User: A tyrosine on a loop at the start of the chain is the only aromatic residue in this site, which otherwise lies mostly on helices. The target is 50S ribosomal protein L29 from Bacillus weihaiensis: MSYSSIEIKDMNLVSLVELKRRIQVDLAKVDLRLEETPRDSILVSRRSQLAKLYAEVSREQHRRKLVRENVN

The binder is a nanobody, numbered sequentially rather than by an antibody scheme: QVQLVESGGGLVQAGGSLRLSCAASGSISGDDVMGWYRQAPGKERELVAAISSSGSTNYADSVKGRFTISRDNAKNTVYLQMNSLKPEDTAVYYCNFMSIRLPGNRLRIEGYWGKGTPVTVSS

Predicted structure:
């Protein structure tokens, strides 16, 4: 068995880029639905969770940039 | 559930070439990233190259210009063309498949590894 769960800090660069793209697509879909039903608490919560995840990925990308700059 | 079948490793003289293949099968859906990692004795496993289903790529600095990753999405197969091989490329090469899912906004990232295929580059 060669299977494991992966945390964001362990994702390779291509995977982080793909995750951000996927989050942006999902955010756009949620925002479109919120135009129709702005008080849907499930959609509001989903949007908040996606935004937090996007921020987490962005922080990891920034952390790697800082590490690379400090080594060089 | 994803299964990975690797091939193409072996012994080669410095300056030579090898082509690694890795076929993925099973429950494959949505966005994924395939790639190759390598591990030499006494060293940590390192990324060599990765490629997304959309064709985006990334390479380790040590292999840029010598190695090329590609994939056939219809076969879910990734290839690593290794040219101008050097003794420091000697390692066990592992195929990696990474599934990225957001069911109900919960991130689920699942990584699968091949058994590894040894590559030896003699001087």
């Amino acid at each position: 068995m060669s299977y494991s769960s992966i945390e964001i800090k362990d994702m390779n660069l291509v995977s982080l880029v793909e995750l951000k793209r996927r989050i942006q697509v999902d955010l756009a879909k949620v925002d479109l639905r919120l135009e129709e039903t702005p008080r849907d608490s499930i959609l509001v919560s989903r949007r908040s969770q996606l935004a937090k995840l996007y921020a987490e990925v962005s922080r990891e990308q920034h952390r790697r940039k800082l590490v690379r700059e400090n080594v060089n | 559930q994803v299964q990975l079948v690797e091939s193409g490793g072996g012994l080669v003289q410095a300056g030579g070439s090898l082509r690694l293949s890795c076929a993925a099968s099973g429950s494959i859906s949505g966005d994924d990233v395939m790639g190759w990692y390598r591990q030499a004795p006494g060293k940590e496993r390192e990324l060599v190259a990765a490629i997304s289903s959309s064709g985006s790529t990334n390479y380790a600095d040590s292999v840029k210009g010598r190695f090329t990753i590609s994939r056939d999405n219809a076969k879910n197969t990734v290839y690593l063309q290794m040219n101008s091989l050097k003794p420091e490329d000697t390692a066990v090469y592992y195929c990696n498949f990474m599934s990225i899912r957001l069911p109900g906004n919960r991130l689920r990232i699942e990584g699968y590894w091949g058994k590894g295929t040894p590559v030896t580059v003699s001087s």

How do they meet?

Advisor: The binder's CDR3 runs along the target's N-terminal tail, including that Tyr3, and reaches across the helices, while CDR1 and CDR2 face the helix carrying Val14, Glu18 and Arg22. All structures and binding effects here are computed, with no experimental test. Changed residues are the binder's, and the partners they touch are the target's.

User: What do Leu102→Ile and Gly111→Thr do in CDR3?

Advisor: Leu102 rests against Arg22, and Gly111 forms a backbone hydrogen bond with Ser4. Predicted affinity hardly moves, so the starting design stays. Ile102 adds Ile23, Leu50 and Leu53, and Thr111 meets Ile6, but three backbone bonds to the tail disappear. Gains and losses may cancel.

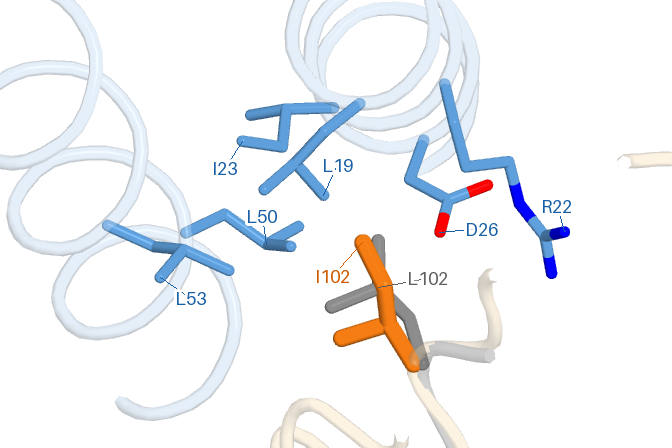
Leu102→Ile near the target's Arg22, Ile23, Leu50 and Leu53, with the old side chain gray, the new orange and target residues blue. Only one of the repeated predictions is pictured each time, with dashes for its possible hydrogen bonds; the discussion ignores those that don't recur across predictions.

User: And Ser56→Thr with Gly111→Ser?

Advisor: Ser56 in CDR2 grazes Val14, and Gly111 has its Ser4 bond. The pair is predicted to strengthen binding and becomes the best design so far. Thr56 still only grazes Val14, while Ser111 keeps the bond and adds contact with Ile6. A small side chain may fit without disturbing the paired backbones, though neither change is isolated.

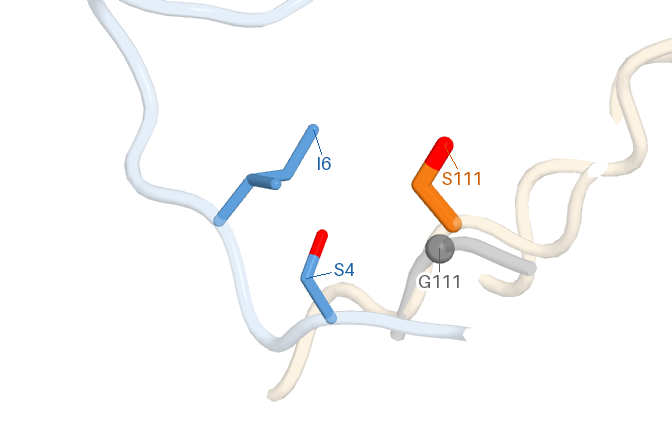
Gly111→Ser beside the target's Ser4 and Ile6.

User: Suppose that design takes Asp31→Glu, Ile51→Val, Thr57→Pro and Ser111→Arg.

Advisor: Asp31 in CDR1 forms a salt bridge with Arg22 but lies near the like-charged Glu18. Ile51 and Thr57 brush Val14, and Ser111 holds Ser4 and Ile6. Predicted affinity decreases, and the variant is dropped. The nanobody docks differently, with Glu31 at Lys20 and Tyr54, and Arg111 at the target's Ala28 and Asp31. Arginine may be too long for the place beside the tail.

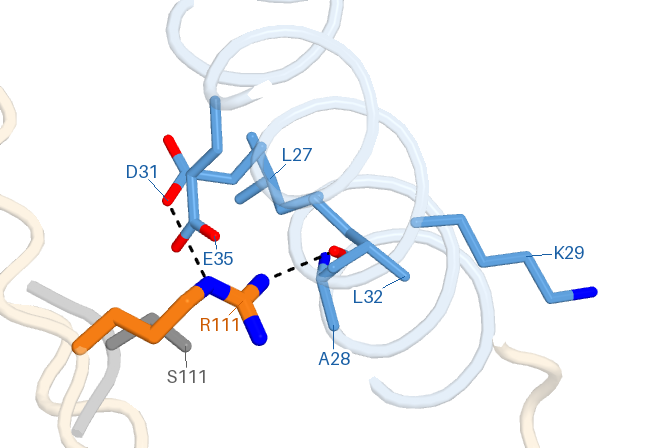
Ser111→Arg near the target's Ala28 and Asp31, with the old binder laid onto the new pose.

User: What about Ser53→Asn and Ser111→Phe?

Advisor: Ser53 in CDR2 just reaches Glu18, while Ser111 lies along Ser4 and Ile6. These changes are expected to hurt badly and are not kept. No reliable bound arrangement emerges, so crowding of the tail by the ring is only a guess.

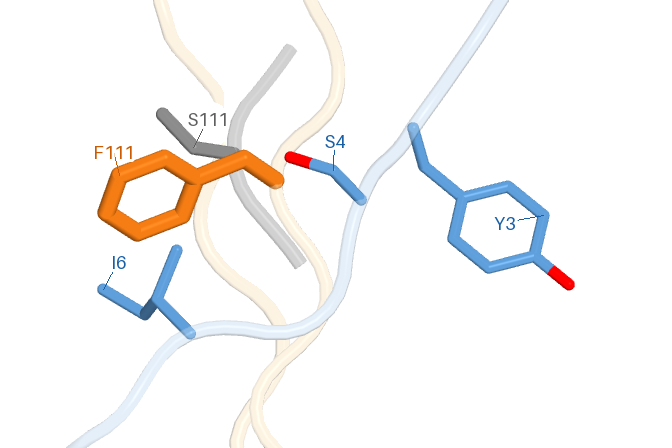
Ser111→Phe with the target's Tyr3, Ser4 and Ile6.

User: How do Asp31→Tyr and Ala50→Trp fare?

Advisor: Asp31 pairs with Arg22, and Ala50 in CDR2 sits against Val14. Predicted affinity is lower than for the best design so far. Tyr31 lies on Arg21 and Arg22, and Trp50 covers Asn12 and Val14, but the binder's Asn58 leaves Leu13 and its Met98 leaves Ile6. The added bulk may push neighbors out of place.

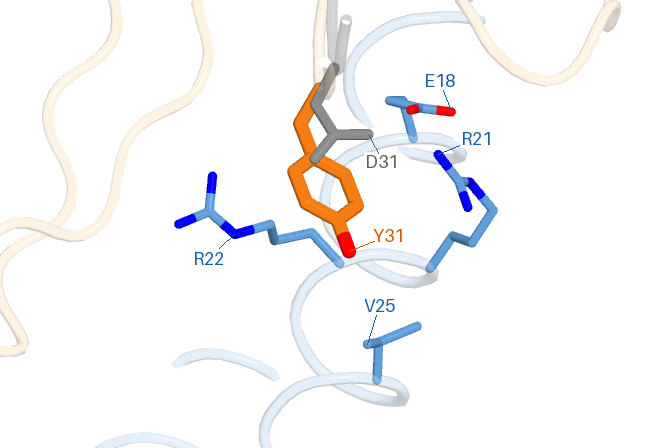
Asp31→Tyr near the target's Glu18, Arg21 and Arg22.

User: Consider Val33→His, Thr57→Tyr, Ile109→Met and Glu110→Phe.

Advisor: Val33 in CDR1 contacts Val14, Ser15 and Glu18, and Thr57 skims Val14. In CDR3, Ile109 bonds to Ile6's backbone and touches Ile6, Ile8 and Met11, while Glu110 leans on Tyr3. The set is predicted to weaken binding sharply and is discarded. Its placement is too uncertain to single out a cause.

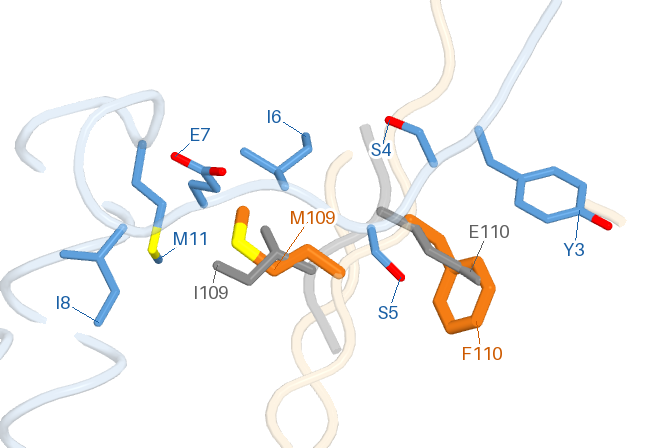
Ile109→Met and Glu110→Phe along the target's Tyr3, Ile6, Ile8 and Met11.

User: What happens with Asp31→Trp and Ser111→Phe?

Advisor: They replace the Arg22 salt bridge and the serine lying along Ser4 and Ile6. Predicted affinity falls steeply, again without a trustworthy docking, so neither stays. Both variants containing Phe111 behave this way, which casts suspicion on it, although each carries another change.

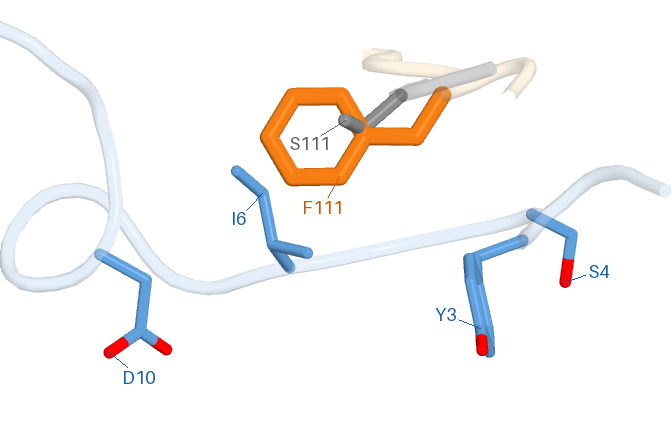
Ser111→Phe amid the target's Tyr3, Ser4, Ile6 and Asp10.

User: And Ile51→Asn with Tyr112→Trp?

Advisor: Ile51 has only a glancing contact with Val14, and Tyr112 in CDR3 rests on Tyr3. Predicted affinity is essentially unchanged, as is the best design so far. Both replacements keep those contacts, suggesting either ring can serve at 112. The binder's Ser52 and Ser54 gain hydrogen bonds to Glu18, while its Met98 loses Ile6.

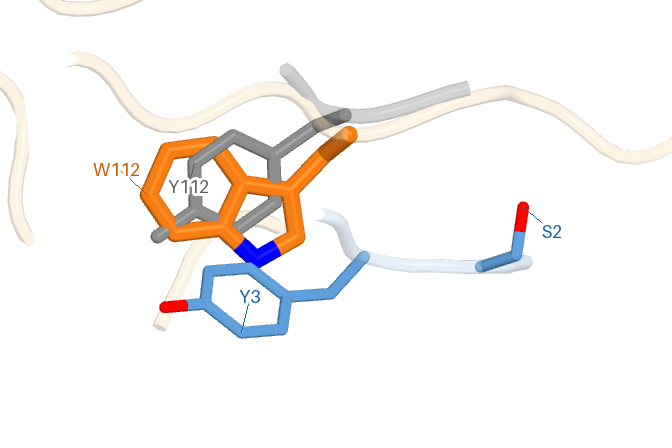
Tyr112→Trp beside the target's Ser2 and Tyr3.

User: What if Tyr112→Trp comes with Asn105→Arg?

Advisor: Tyr112 touches Tyr3, and Asn105 in CDR3 hydrogen-bonds to Arg46 and contacts Leu50. This combination is predicted to diminish binding and is set aside. Trp112 keeps Tyr3, but Arg105 only skims Arg46 and Gln49, and the binder's Ile100 loses Met11. Since Trp112 is tolerated in the previous variant, a long, positive side chain near Arg46 is the likelier problem.

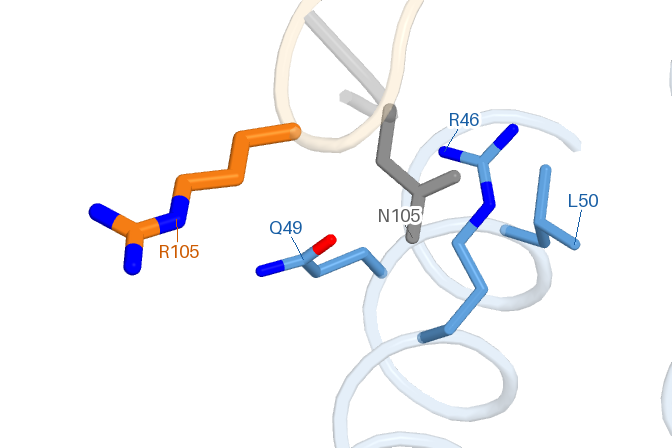
Asn105→Arg near the target's Arg46, Gln49 and Leu50.

User: How about Ile51→Val, Ser53→Thr, Asn105→Glu and Ile109→Val?

Advisor: Ile51 and Ser53 lightly touch Val14 and Glu18 respectively. Asn105 bonds to Arg46, and Ile109 meets Ile6, Ile8 and Met11. The changes are expected neither to help nor to hurt, and are not adopted. Val109 gives up Ile8 but keeps the backbone bond to Ile6. Glu105 contacts just Gln49, so the asparagine's hydrogen bonds appear dispensable.

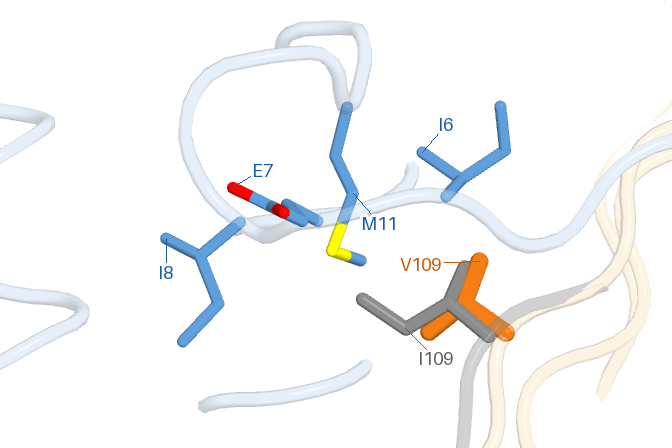
Ile109→Val beside the target's Ile6, Ile8 and Met11.

User: What comes of Ala50→Ser and Met98→Tyr?

Advisor: Ala50 presses on Val14, and Met98 in CDR3 on Ile6 and Met11. The pair is expected to hurt, so it is left behind. Tyr98 additionally reaches Asn12 and Ser15, but Ser50 scarcely meets Val14, and the binder's Asn58 and Ile100 lose Leu13 and Met11. A polar group may suit Val14 poorly, or the ring may displace its neighbors.

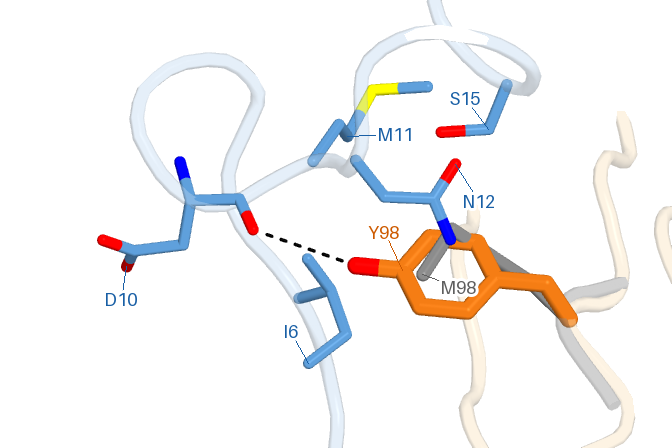
Met98→Tyr among the target's Ile6, Met11, Asn12 and Ser15.

User: And Asp31→Thr with Asn105→Gly?

Advisor: Asp31 sits between attractive Arg22 and repulsive Glu18, while Asn105 holds Arg46 and Leu50. Predicted affinity increases, making this the best design so far. Thr31 has no stable partner, and Gly105 only brushes the helix around Leu50. The binder's Asp32 takes over the salt bridge and its Leu102 gains Ile23, though position 109 loses its backbone bond. Glycine may let the loop settle, but the contacts do not clearly explain the gain.

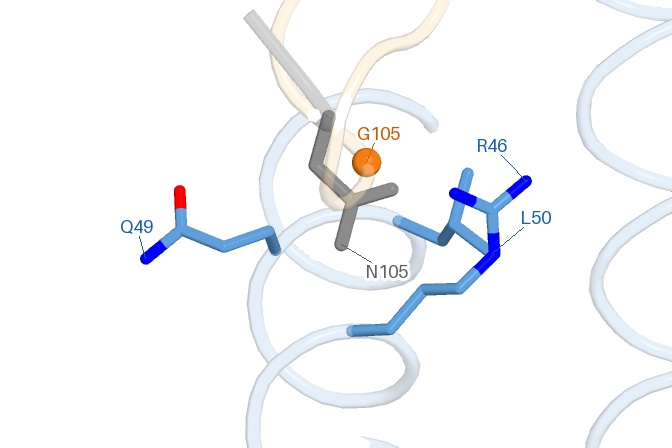
Asn105→Gly facing the target's Arg46, Gln49 and Leu50.

User: From there, what do Asp32→Glu, Val33→Lys, Ile51→Arg and Tyr112→Glu do?

Advisor: Asp32 pairs with Arg22 near Glu18, Val33 contacts Val14 and Ser15, Ile51 grazes Val14, and Tyr112 now has no consistent partner. Predicted affinity is far lower, and the variant is rejected. No dependable complex forms in the model. Burying lysine where valine fits could be costly, but four changes obscure the cause.

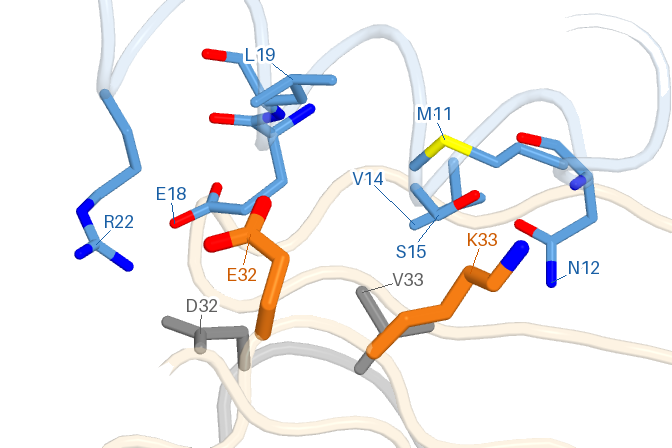
Val33→Lys and Asp32→Glu near the target's Val14, Ser15, Glu18 and Arg22, with the variant laid onto the earlier design's pose.

User: What about Ile51→Arg with Leu102→Ile?

Advisor: Ile51 is at the edge of Val14, and Leu102 lies on Arg22 and Ile23. Together they are predicted to weaken binding and are not retained. Ile102 adds Leu19, Leu50 and Leu53, Arg51 remains peripheral, and the binder's Asp32 loses its salt bridge. In neither variant containing Ile102 does its broader contact bring a predicted gain.

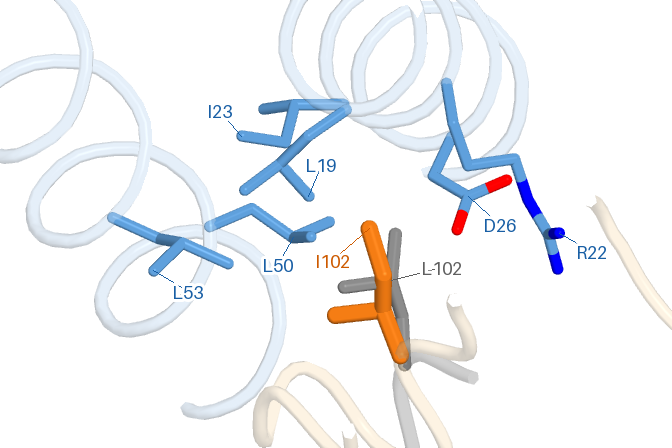
Leu102→Ile among the target's Leu19, Arg22, Ile23, Leu50 and Leu53.

User: And Asp32→Glu with Pro103→Asp?

Advisor: Asp32 has the Arg22 salt bridge, while Pro103 in CDR3 makes no lasting contact. Predicted affinity stays about level, so the best design so far stands. Neither new residue engages the target, but the backbone of the binder's Thr31 bonds to Arg22. Losing the bridge may be offset by that bond and by less repulsion from Glu18.

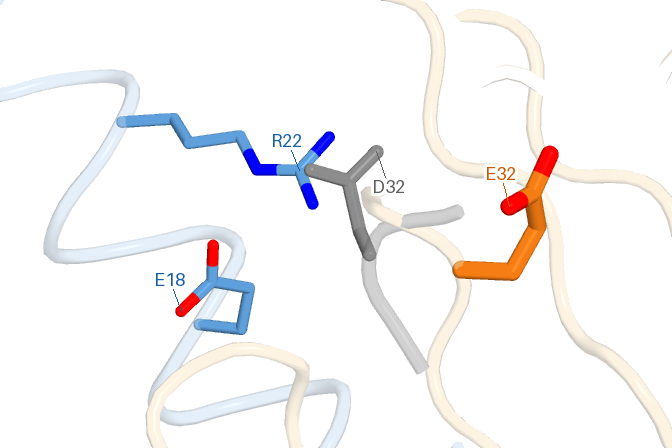
Asp32→Glu near the target's Glu18 and Arg22.

User: How do Ser54→Arg, Thr56→Leu, Met98→Asn and Ile109→Val compare?

Advisor: In CDR2, Ser54 barely reaches Glu18 and Thr56 barely reaches Val14. Met98 now only skims Ile6 and Ser15, and Ile109 contacts Ile6. The set is predicted to boost binding and becomes the best design so far. Arg54 forms a salt bridge with Glu18, despite nearby Arg21, and Leu56 covers Val14 and Val17. Asn98 hydrogen-bonds to Ser15, while Val109 regains the Ile6 backbone bond and Met11. Each suits its partner's chemistry, so the credit may be shared.

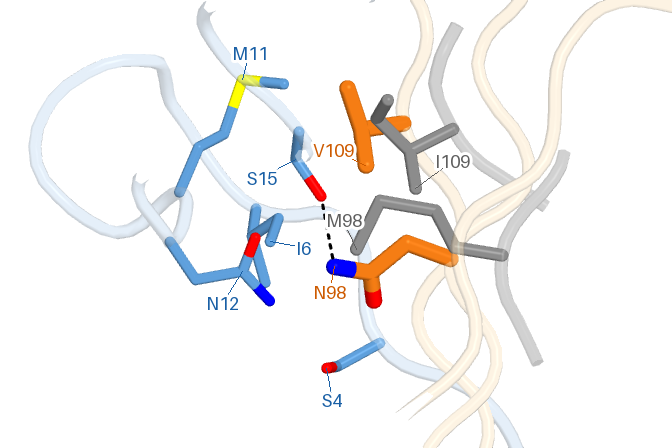
Ile109→Val and Met98→Asn beside the target's Ile6, Met11 and Ser15.

User: What if that design takes Ala50→Phe, Leu107→Phe, Glu110→Gly and Ser111→Thr?

Advisor: Ala50 meets Val14, and Leu107 in CDR3 nestles among Ile8, Leu19 and Leu53. Glu110 touches Tyr3, and Ser111 holds Ser4 and Ile6. Predicted affinity decreases greatly, so none is kept. Phe50 adds Asn12 and Phe107 adds Met11, but Gly110 and Thr111 hardly touch the tail, and the binder's framework Tyr37 loses its hydrogen bond to Asn12. The rings may wedge the surfaces apart while the hold on the tail loosens.

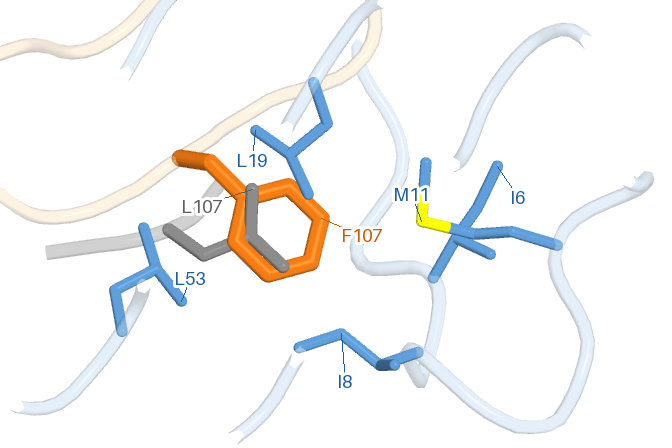
Leu107→Phe among the target's Ile8, Met11, Leu19 and Leu53.

User: Which design comes out best overall?

Advisor: The one carrying Asp31→Thr, Ser54→Arg, Ser56→Leu, Met98→Asn, Asn105→Gly, Ile109→Val and Gly111→Ser. Its modeled interface is confident, and its predicted affinity is much higher than at the start: QVQLVESGGGLVQAGGSLRLSCAASGSISGTDVMGWYRQAPGKERELVAAISSRGLTNYADSVKGRFTISRDNAKNTVYLQMNSLKPEDTAVYYCNFNSIRLPGGRLRVESYWGKGTPVTVSS

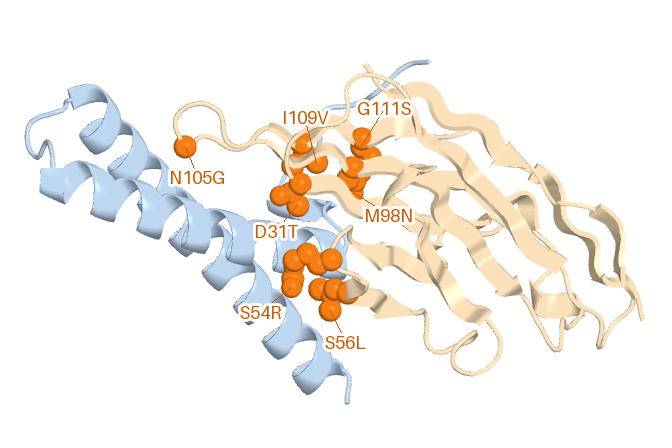
The final complex, with the target pale blue, the binder pale orange and side chains differing from the start as orange spheres.

User: So what does this target want from a binder?

Advisor: The predictions favor a CDR3 that pairs its backbone with the target's tail, through Val109 at Ile6 and a small Ser111 at Ser4, with Glu110 and Tyr112 against Tyr3. Aliphatic side chains at binder positions 100, 102 and 107 cover the hydrophobic patch of Ile8, Met11, Leu19, Ile23 and Leu53, with glycine at 105. Around the target's Val14, they favor compact Val33 and Ala50, plus Leu56.

Polar target residues get matching partners: the binder's Arg54 and Ser52 for Glu18, Asn98 for Ser15, Tyr37 for Asn12 and Thr31 for Arg22.

The predictions disfavor variants with bulk at 111, rings or serine at 50, histidine or lysine at 33, or arginine at 51 or 105, though these changes always come with others. Extra contact seems to be worth little when it disturbs the fit along the tail or around Val14.